The target was a HipA N-terminal subdomain 1 domain-containing protein from Bacillota, or possibly one domain of it. Its binding site was mostly helical, with neighboring strand and loop residues.

Target sequence: MRIWAKAIKGGKIRKQFVYEKEGKVVYSQFFTYLSEICATLDVPTPVLLKTHIFNFAKFNHVNFLPRDFVESFPYDKLVLENIF

Starting minibinder, 91 residues: ASPRERRLRREARVLFLRLVRKYGVSSDRAAQEMLDWLQEQIPAIADVTSEFYDFYDSFAAFAEKDAGRMSEGEIADAFVDFLIDFIKLVL

Folding the sequences together gives this model.
């Protein structure tokens, strides 16, 4: 399993990380993956909704926008892509 | 599927194809017009508009990755299936 995480501002990747674990995505662990990714990127962890998990599962892609963060998020979005 | 769901699927497919042809799949305008139509069909969608835009944007990313591998009709069929799944998730 590999997840490419990107913090985007002005159409440019400002921070990125490829999160890697053996095996496939375990969706009951998705918040754990997200939390570890955000800690590595040194950004706040966003609120995780069912629709975020749905989007990642169906499209191998999910956006987290500033409205998904309780704390100030100084980028336009955080993008997670499933790259297997 | 109920007669109502079949009608919704058919109308969503026609509208989606028209909007993608006019604006492109990644257009904010296409997403907005699709949402406007959906709210007219199911008023409760007004409570999940942000979630719909997130859904649409992620679908658009998926469609652009597969653009050379899927026909316009196949993309529309996928959109309709995922839209119905999205509606069932949020309502």
């Amino acid at each position: 399993m590999r997840i490419w995480a990107k913090a985007i501002k002005g159409g440019k990747i400002r921070k990125q990380f490829v999160y890697e674990k053996e095996g496939k995505v375990v969706y009951s662990q998705f918040f754990t993956y997200l939390s570890e990714i955000c800690a590595t990127l040194d950004v706040p962890t966003p609120v995780l909704l069912k629709t975020h998990i749905f989007n990642f599962a169906k499209f191998n892609h999910v956006n987290f926008l500033p409205r998904d963060f309780v704390e100030s998020f100084p980028y336009d979005k955080l993008v997670l892509e499933n790259i297997f | 599927a109920s007669p109502r769901e079949r009608r919704l699927r058919r109308e969503a497919r026609v509208l989606f194809l028209r909007l993608v042809r006019k604006y492109g799949v990644s257009s904010d305008r296409a997403a907005q017009e699709m949402l406007d139509w959906l709210q007219e069909q199911i008023p409760a969608i007004a409570d999940v508009t942000s979630e719909f835009y997130d859904f649409y944007d992620s679908f658009a990313a998926f469609a652009e990755k597969d653009a050379g591998r899927m026909s316009e009709g196949e993309i529309a069929d996928a959109f309709v299936d995922f839209l119905i799944d999205f509606i069932k998730l949020v309502l």

The binder's third and fourth helices covered target Phe54 and Phe59, an aromatic patch bordered by the polar Asn55, Lys58, His61 and Arg67. All structures and shifts in binding were computed from modelled interfaces, and none was measured. Each design was made from, and compared with, the best one so far, called the parent sequence.

The first design changed binder Phe86, which rested against target Phe54, to Arg. Predicted binding was greatly reduced, and no reliable complex emerged. A charged side chain was probably a poor partner for the nonpolar ring.

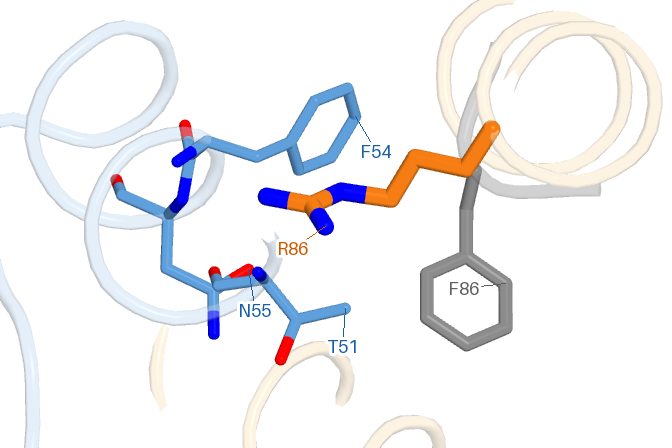
Binder Phe86 to Arg, with the old side chain in gray, the new one in orange, and target Thr51, Phe54 and Asn55 in blue. The close-ups each come from a single predicted structure, whose polar contacts are dashed; a bond that most other predictions lack is treated as absent in the text.

Design 2 changed binder Phe82 to Leu and Phe86 to Leu. The former had touched target Lys58 and Phe59, the latter target Phe54. Predicted binding fell sharply, and the binder could not be placed with confidence. Leucine kept both positions hydrophobic, so side-chain size or shape may have mattered.

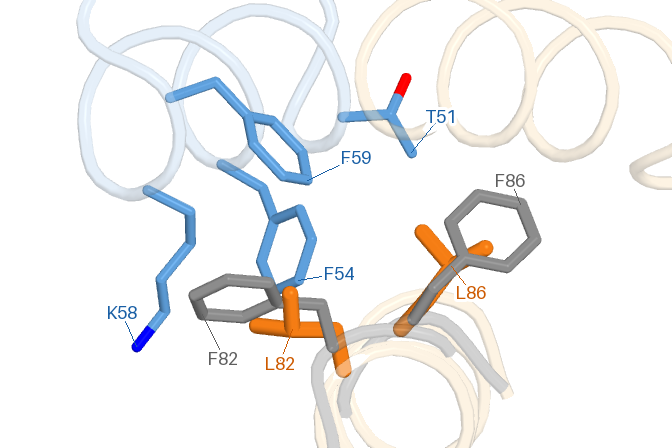
Binder Phe82 to Leu and Phe86 to Leu, with target Thr51, Phe54, Lys58 and Phe59.

Design 3 combined binder Phe55 to Tyr with Asp85 to Met. Phe55 had contacted target Phe54 and Phe59, while Asp85 had touched target Phe54 and formed a salt bridge with Lys58. The result was a large reduction in predicted binding, with no dependable pose. Burying a hydroxyl or removing the charge pair could each have been responsible.

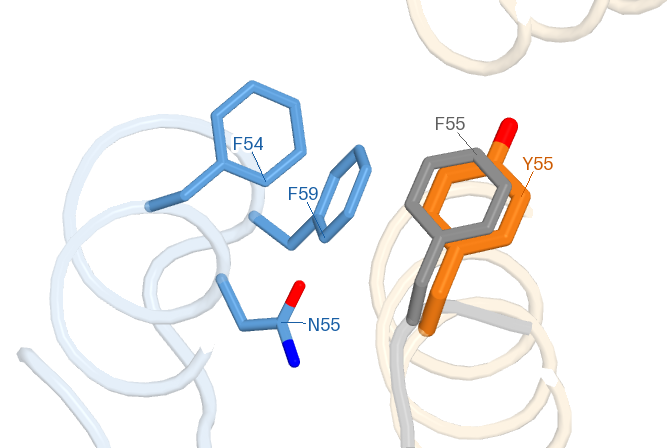
Binder Phe55 to Tyr beside target Phe54, Asn55 and Phe59.

Next came binder Ser50 to Tyr and Lys65 to Asn. Ser50 had lain against target Arg67, making a backbone hydrogen bond to it, and Lys65 had paired with target Glu81. Predicted binding was much reduced, and the binding geometry became uncertain. The effect of added bulk could not be separated from that of the lost charge.

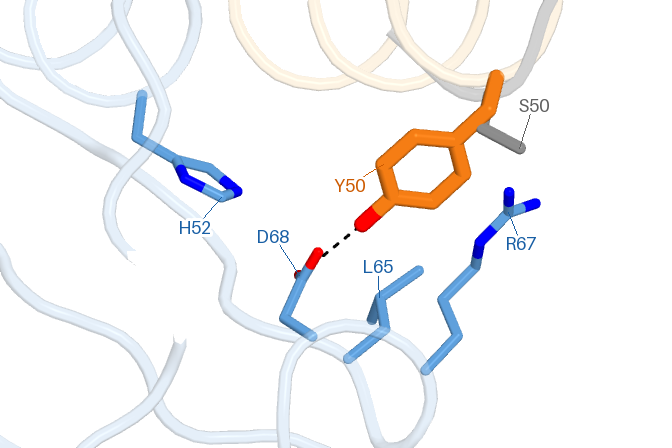
Binder Ser50 to Tyr near target His52, Leu65, Arg67 and Asp68.

Design 5 changed only binder Phe55, the neighbor of target Phe54 and Phe59, to Asn. This greatly reduced predicted binding and left no convincing complex. A small polar amide presumably could not replace a ring that packed against both target rings.

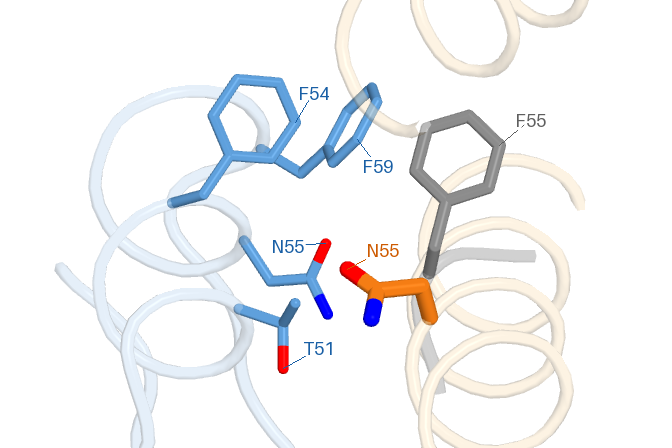
Binder Phe55 to Asn with target Thr51, Phe54, Asn55 and Phe59.

Binder Phe86 to Leu was then tried alone, altering a contact with target Phe54. Predicted binding dropped steeply, with no trustworthy placement of the binder. Together with the arginine result, this suggested that the position needed a broad aromatic surface and that hydrophobicity alone was insufficient.

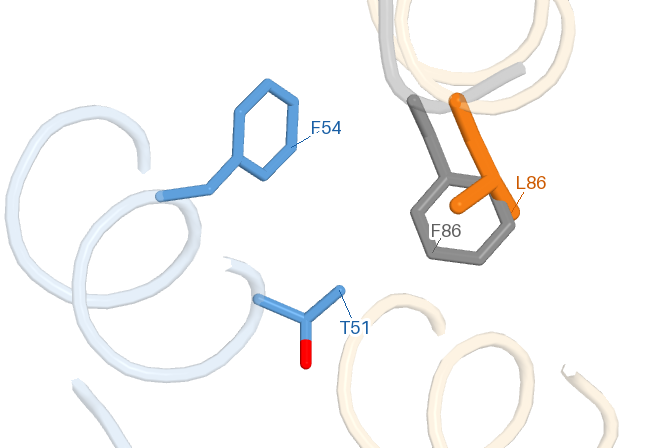
Binder Phe86 to Leu beside target Thr51 and Phe54.

Design 7 changed binder Ser50 to His, at the packing contact and backbone hydrogen bond with target Arg67. Predicted binding improved. Histidine lay against Arg67 and hydrogen-bonded to it, perhaps offering more surface than serine while remaining polar. This design became the parent sequence.

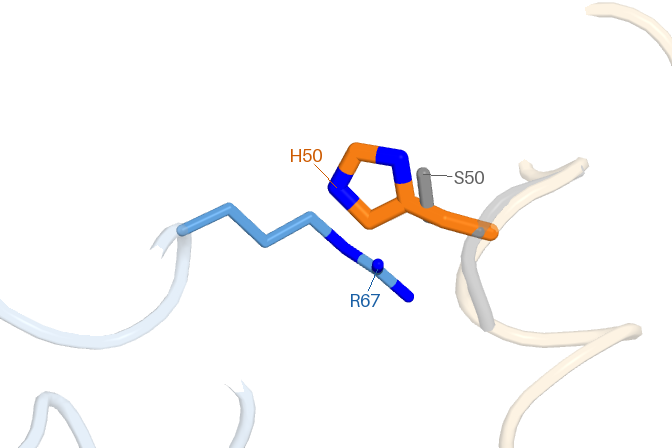
Binder Ser50 to His next to target Arg67.

Design 8 joined binder Phe55 to Asn with Phe82 to Tyr. Both rings had touched target Phe59, the first also meeting target Phe54 and the second target Lys58. Predicted binding was greatly reduced, and the pose was unresolved. Asn55 had been damaging by itself, so little could be concluded about Tyr82.

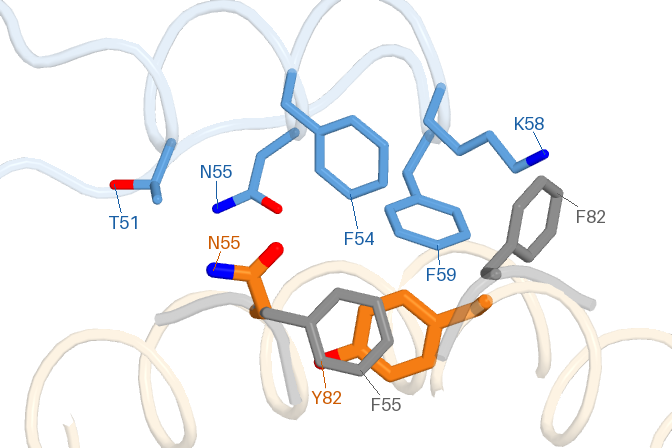
Binder Phe55 to Asn and Phe82 to Tyr, with target Phe54, Asn55, Lys58 and Phe59.

Design 9 changed binder Ala1 to His, at the chain's start, and Phe16 to Leu, in the first helix. Neither residue had consistently touched the target. Predicted binding improved, and both changes entered the parent sequence. The new residues made no lasting target contact either, leaving the gain unexplained.

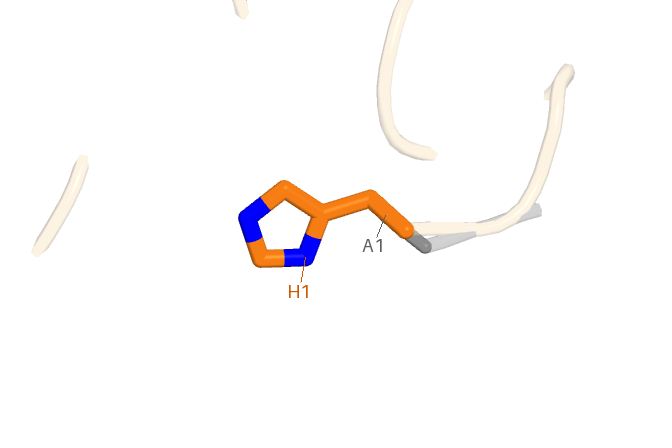
Binder Ala1 to His, with no target residue near enough to show.

Binder His50 to Leu followed. In the current parent sequence, the histidine rested on target Arg67 without its earlier hydrogen bond. The change caused a large reduction in predicted binding. Leucine still touched Arg67, but a hydrogen bond from binder Ser58 to target His61 disappeared. A purely nonpolar group may have suited the arginine poorly and shifted the helix.

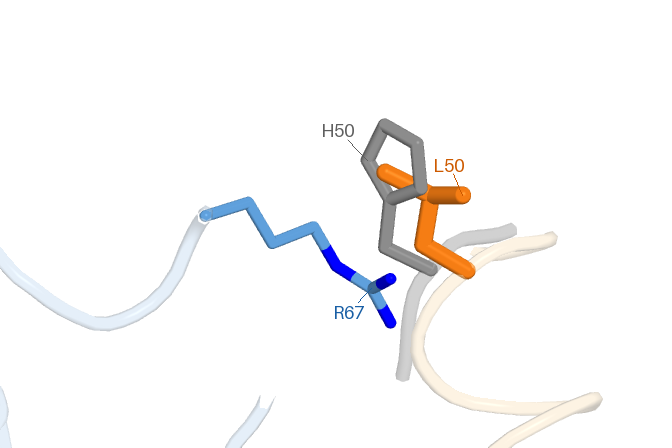
Binder His50 to Leu next to target Arg67.

Design 11 changed binder His50 to Tyr and Ala61 to Ser, residues that had leaned on target Arg67 and His61, respectively. Predicted binding was sharply reduced, without a reliable bound arrangement. Both designs containing Tyr50 had fared badly, hinting that it was too bulky, although neither tested it alone.

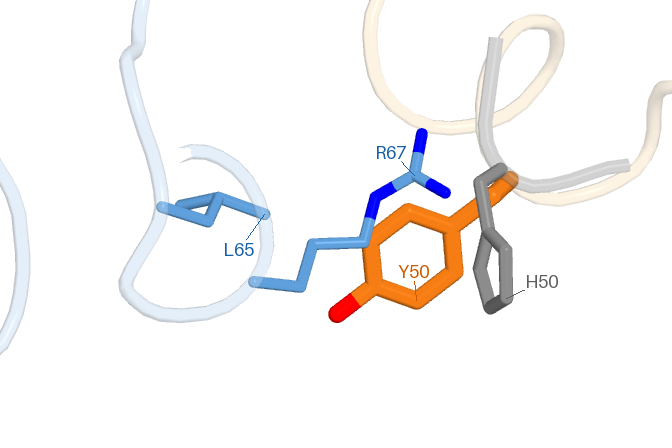
Binder His50 to Tyr near target Leu65 and Arg67.

Design 12 carried binder Asp54 to Ile and Asp85 to His. Asp54 had formed a salt bridge with target Arg67 while lying near the like-charged Asp68; Asp85 had engaged target Lys58 and Phe54. Predicted binding fell far below that of the parent sequence, and the complex was poorly defined. Removing acidic partners of the target's basic residues was a plausible cause, with each change's share unknown.

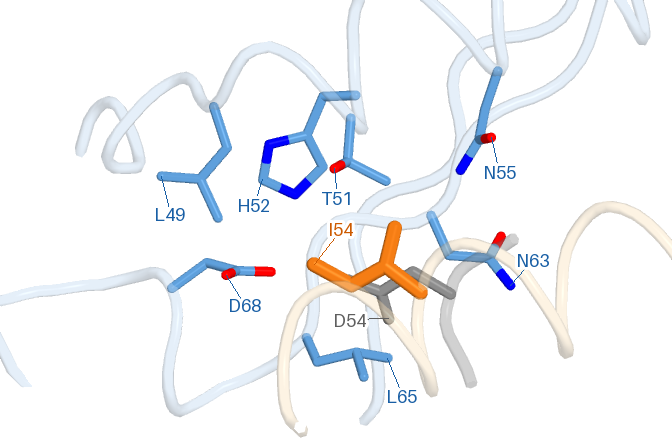
Binder Asp54 to Ile among target Thr51, His52, Asn55, Leu65 and Asp68.

Design 13 changed binder His50 to Asp and Phe82 to Gly. The histidine had contacted target Arg67, and the phenylalanine target Lys58 and Phe59. Predicted binding improved greatly, making this the parent sequence. Asp50 kept the packing against Arg67 and added a salt bridge and a backbone hydrogen bond to it. Gly82 only grazed target Phe54, Lys58 and Phe59, while binder Ser58 gained packing against target His61. The new charge pair was a likely contributor, and removing the ring may have let the helices settle differently, but neither change was isolated.

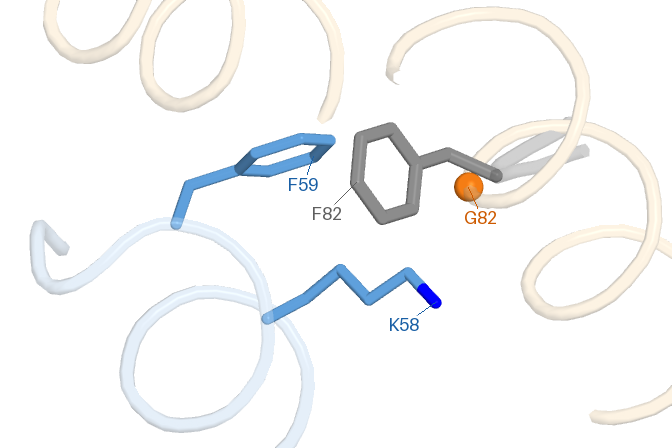
Binder Phe82 to Gly beside target Lys58 and Phe59.

Design 14 combined binder Ser58 to Asn with Phe62 to Tyr. Ser58 had nestled against target Asn55, Phe59 and His61, hydrogen-bonding to that histidine's backbone and side chain; Phe62 had touched target Phe59. Predicted binding was reduced. Tyr62 preserved the ring contact. Asn58 still hydrogen-bonded to target His61 but no longer packed against it, and its bond to the target backbone moved to Val62. Binder Asp50 lost its salt bridge and backbone hydrogen bond to target Arg67, which probably outweighed any relief from binder Asp54 moving away from target Asp68.

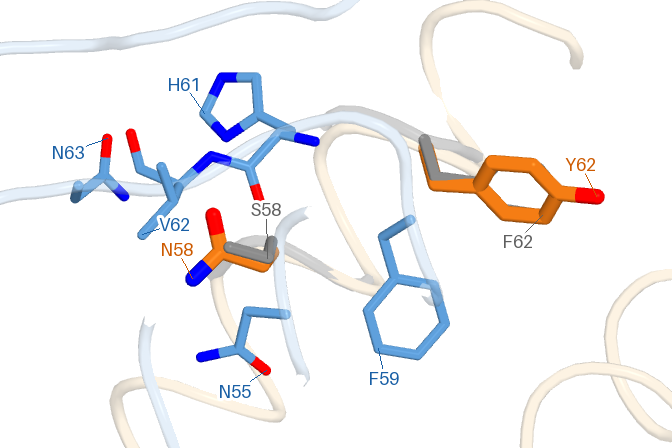
Binder Ser58 to Asn and Phe62 to Tyr, with target Asn55, Phe59, His61, Val62 and Asn63.

Design 15 made binder Ser58 to Asn alone, at the same contacts with target Asn55, Phe59 and His61. It too reduced predicted binding. Asparagine hydrogen-bonded to target His61 and the backbone of Val62 and Asn63, yet binder Asp50 again lost the same bonds to target Arg67. Fitting the longer side chain apparently came at a cost farther along the helix.

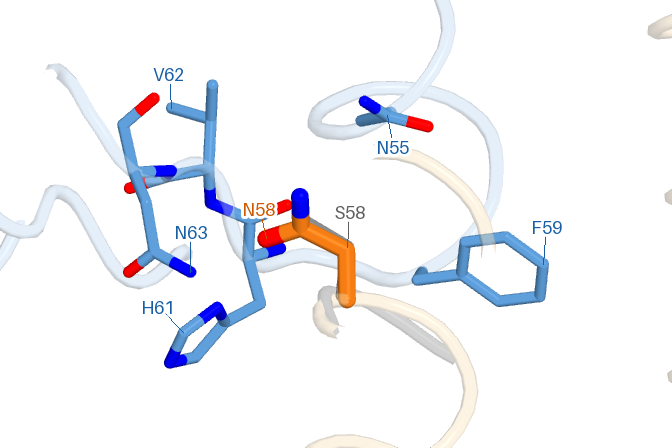
Binder Ser58 to Asn among target Asn55, Phe59, His61, Val62 and Asn63.

Design 16 changed binder Ser58 to Phe and binder Phe59 to Met. The serine had hydrogen-bonded to target His61, and both residues had touched the target's own Phe59. A large reduction in predicted binding followed, with no credible pose. A ring at position 58 would lack serine's hydroxyl and likely crowd the site, though the methionine may also have contributed.

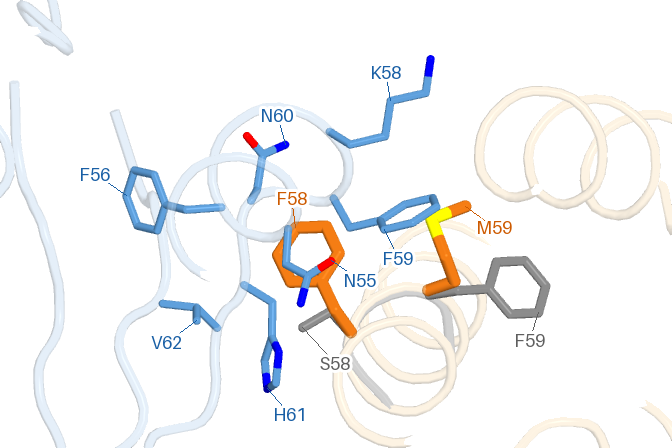
Binder Ser58 to Phe and Phe59 to Met, with target Asn55, Phe59, His61 and their neighbors.

Design 17 paired binder Ser58 to Leu with Leu89 to Gln. Ser58 had supplied hydrogen bonds to target His61, while Leu89 had covered target Lys50, Thr51 and Phe54 and made a backbone hydrogen bond to that lysine. Predicted binding was heavily reduced, and the binder's position was uncertain. A polar contact had become nonpolar and a nonpolar one polar, and either mismatch might have sufficed.

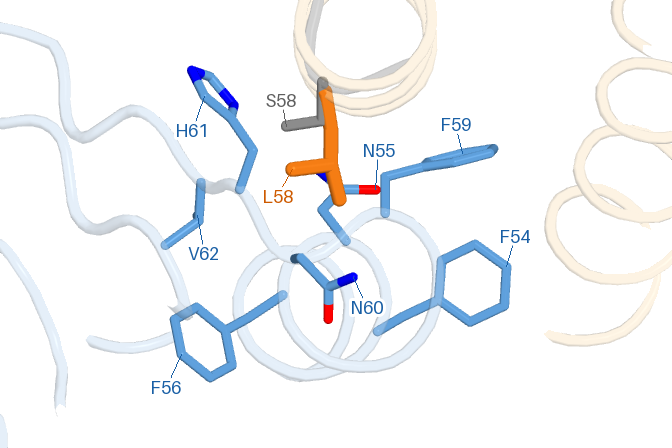
Binder Ser58 to Leu near target Phe54, Asn55, Phe59, His61 and Val62.

Design 18 changed binder Ser58, seated against target Asn55, Phe59 and His61, to Asp. Predicted binding declined. Aspartate retained that packing, reached target Val62, and hydrogen-bonded to target Asn55, His61 and the backbone of Asn63, but lacked serine's bond to the His61 backbone. Partly burying a charge may have cost more than the new contacts returned.

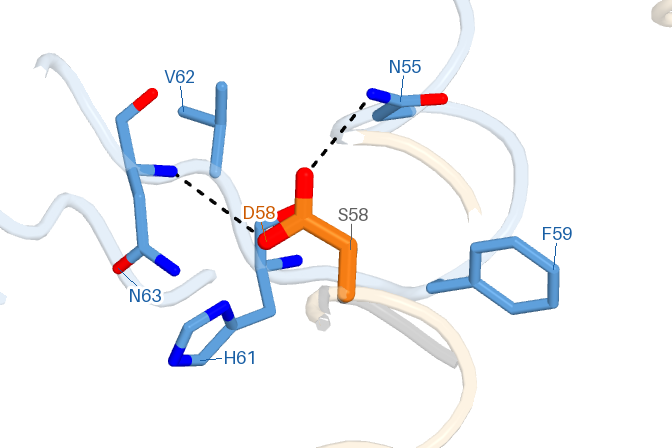
Binder Ser58 to Asp among target Asn55, Phe59, His61, Val62 and Asn63.

Design 19 changed binder Asp54 to Arg and Asp81 to Met. Asp54 had paired with target Arg67 close to Asp68, whereas Asp81 had only brushed target Lys58. Predicted binding was greatly reduced. Arg54 touched target Leu65 and formed a salt bridge with Asp68, but brought positive charge beside target Arg67, to which binder Asp50 lost its backbone hydrogen bond. Met81 remained peripheral. Repulsion from Arg67 seemed the likelier cause, though the changes were not separated.

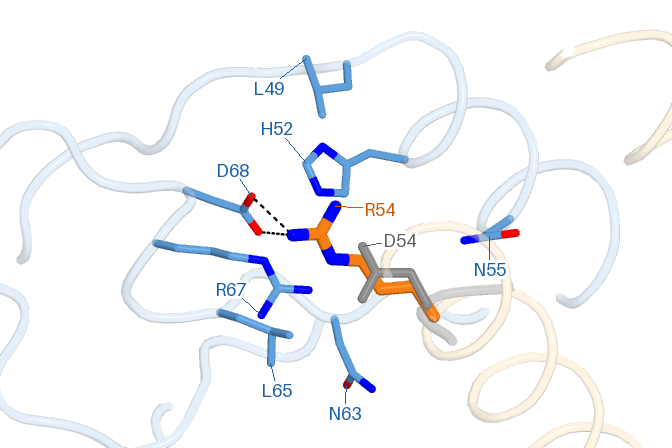
Binder Asp54 to Arg near target His52, Asn55, Leu65, Arg67 and Asp68.

The best overall was design 13, with predicted binding greatly improved over the start. It carried binder Ala1 to His, Phe16 to Leu, Ser50 to Asp (by way of His) and Phe82 to Gly.

Final sequence: HSPRERRLRREARVLLLRLVRKYGVSSDRAAQEMLDWLQEQIPAIADVTDEFYDFYDSFAAFAEKDAGRMSEGEIADAFVDGLIDFIKLVL

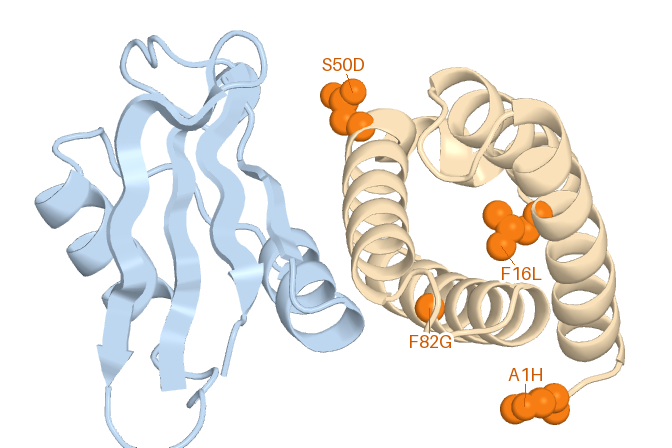
The whole final complex, with the target in pale blue, the binder in pale orange, and side chains differing from the start as orange spheres.

The predictions favored a hydrophobic face over target Phe54 and Phe59, built from binder Phe55, Phe59, Phe62, Phe86 and Leu89. The evidence for keeping phenylalanine was clearest at binder positions 55 and 86, where single changes were very costly. Position 82 could do without its ring, at least alongside Asp50. Around this face, the favored binder placed Asp50 and Asp54 against target Arg67, Asp85 against target Lys58, and a small hydrogen-bonding Ser58 against target His61.

The same predictions argued against a small polar residue at binder position 55, a charged or smaller aliphatic one at 86, leucine at 50, and every larger replacement tried for Ser58, even those that added hydrogen bonds. Less firmly, because the changes came in pairs, they disfavored tyrosine at binder position 50 and the loss of the acids at 54 and 85.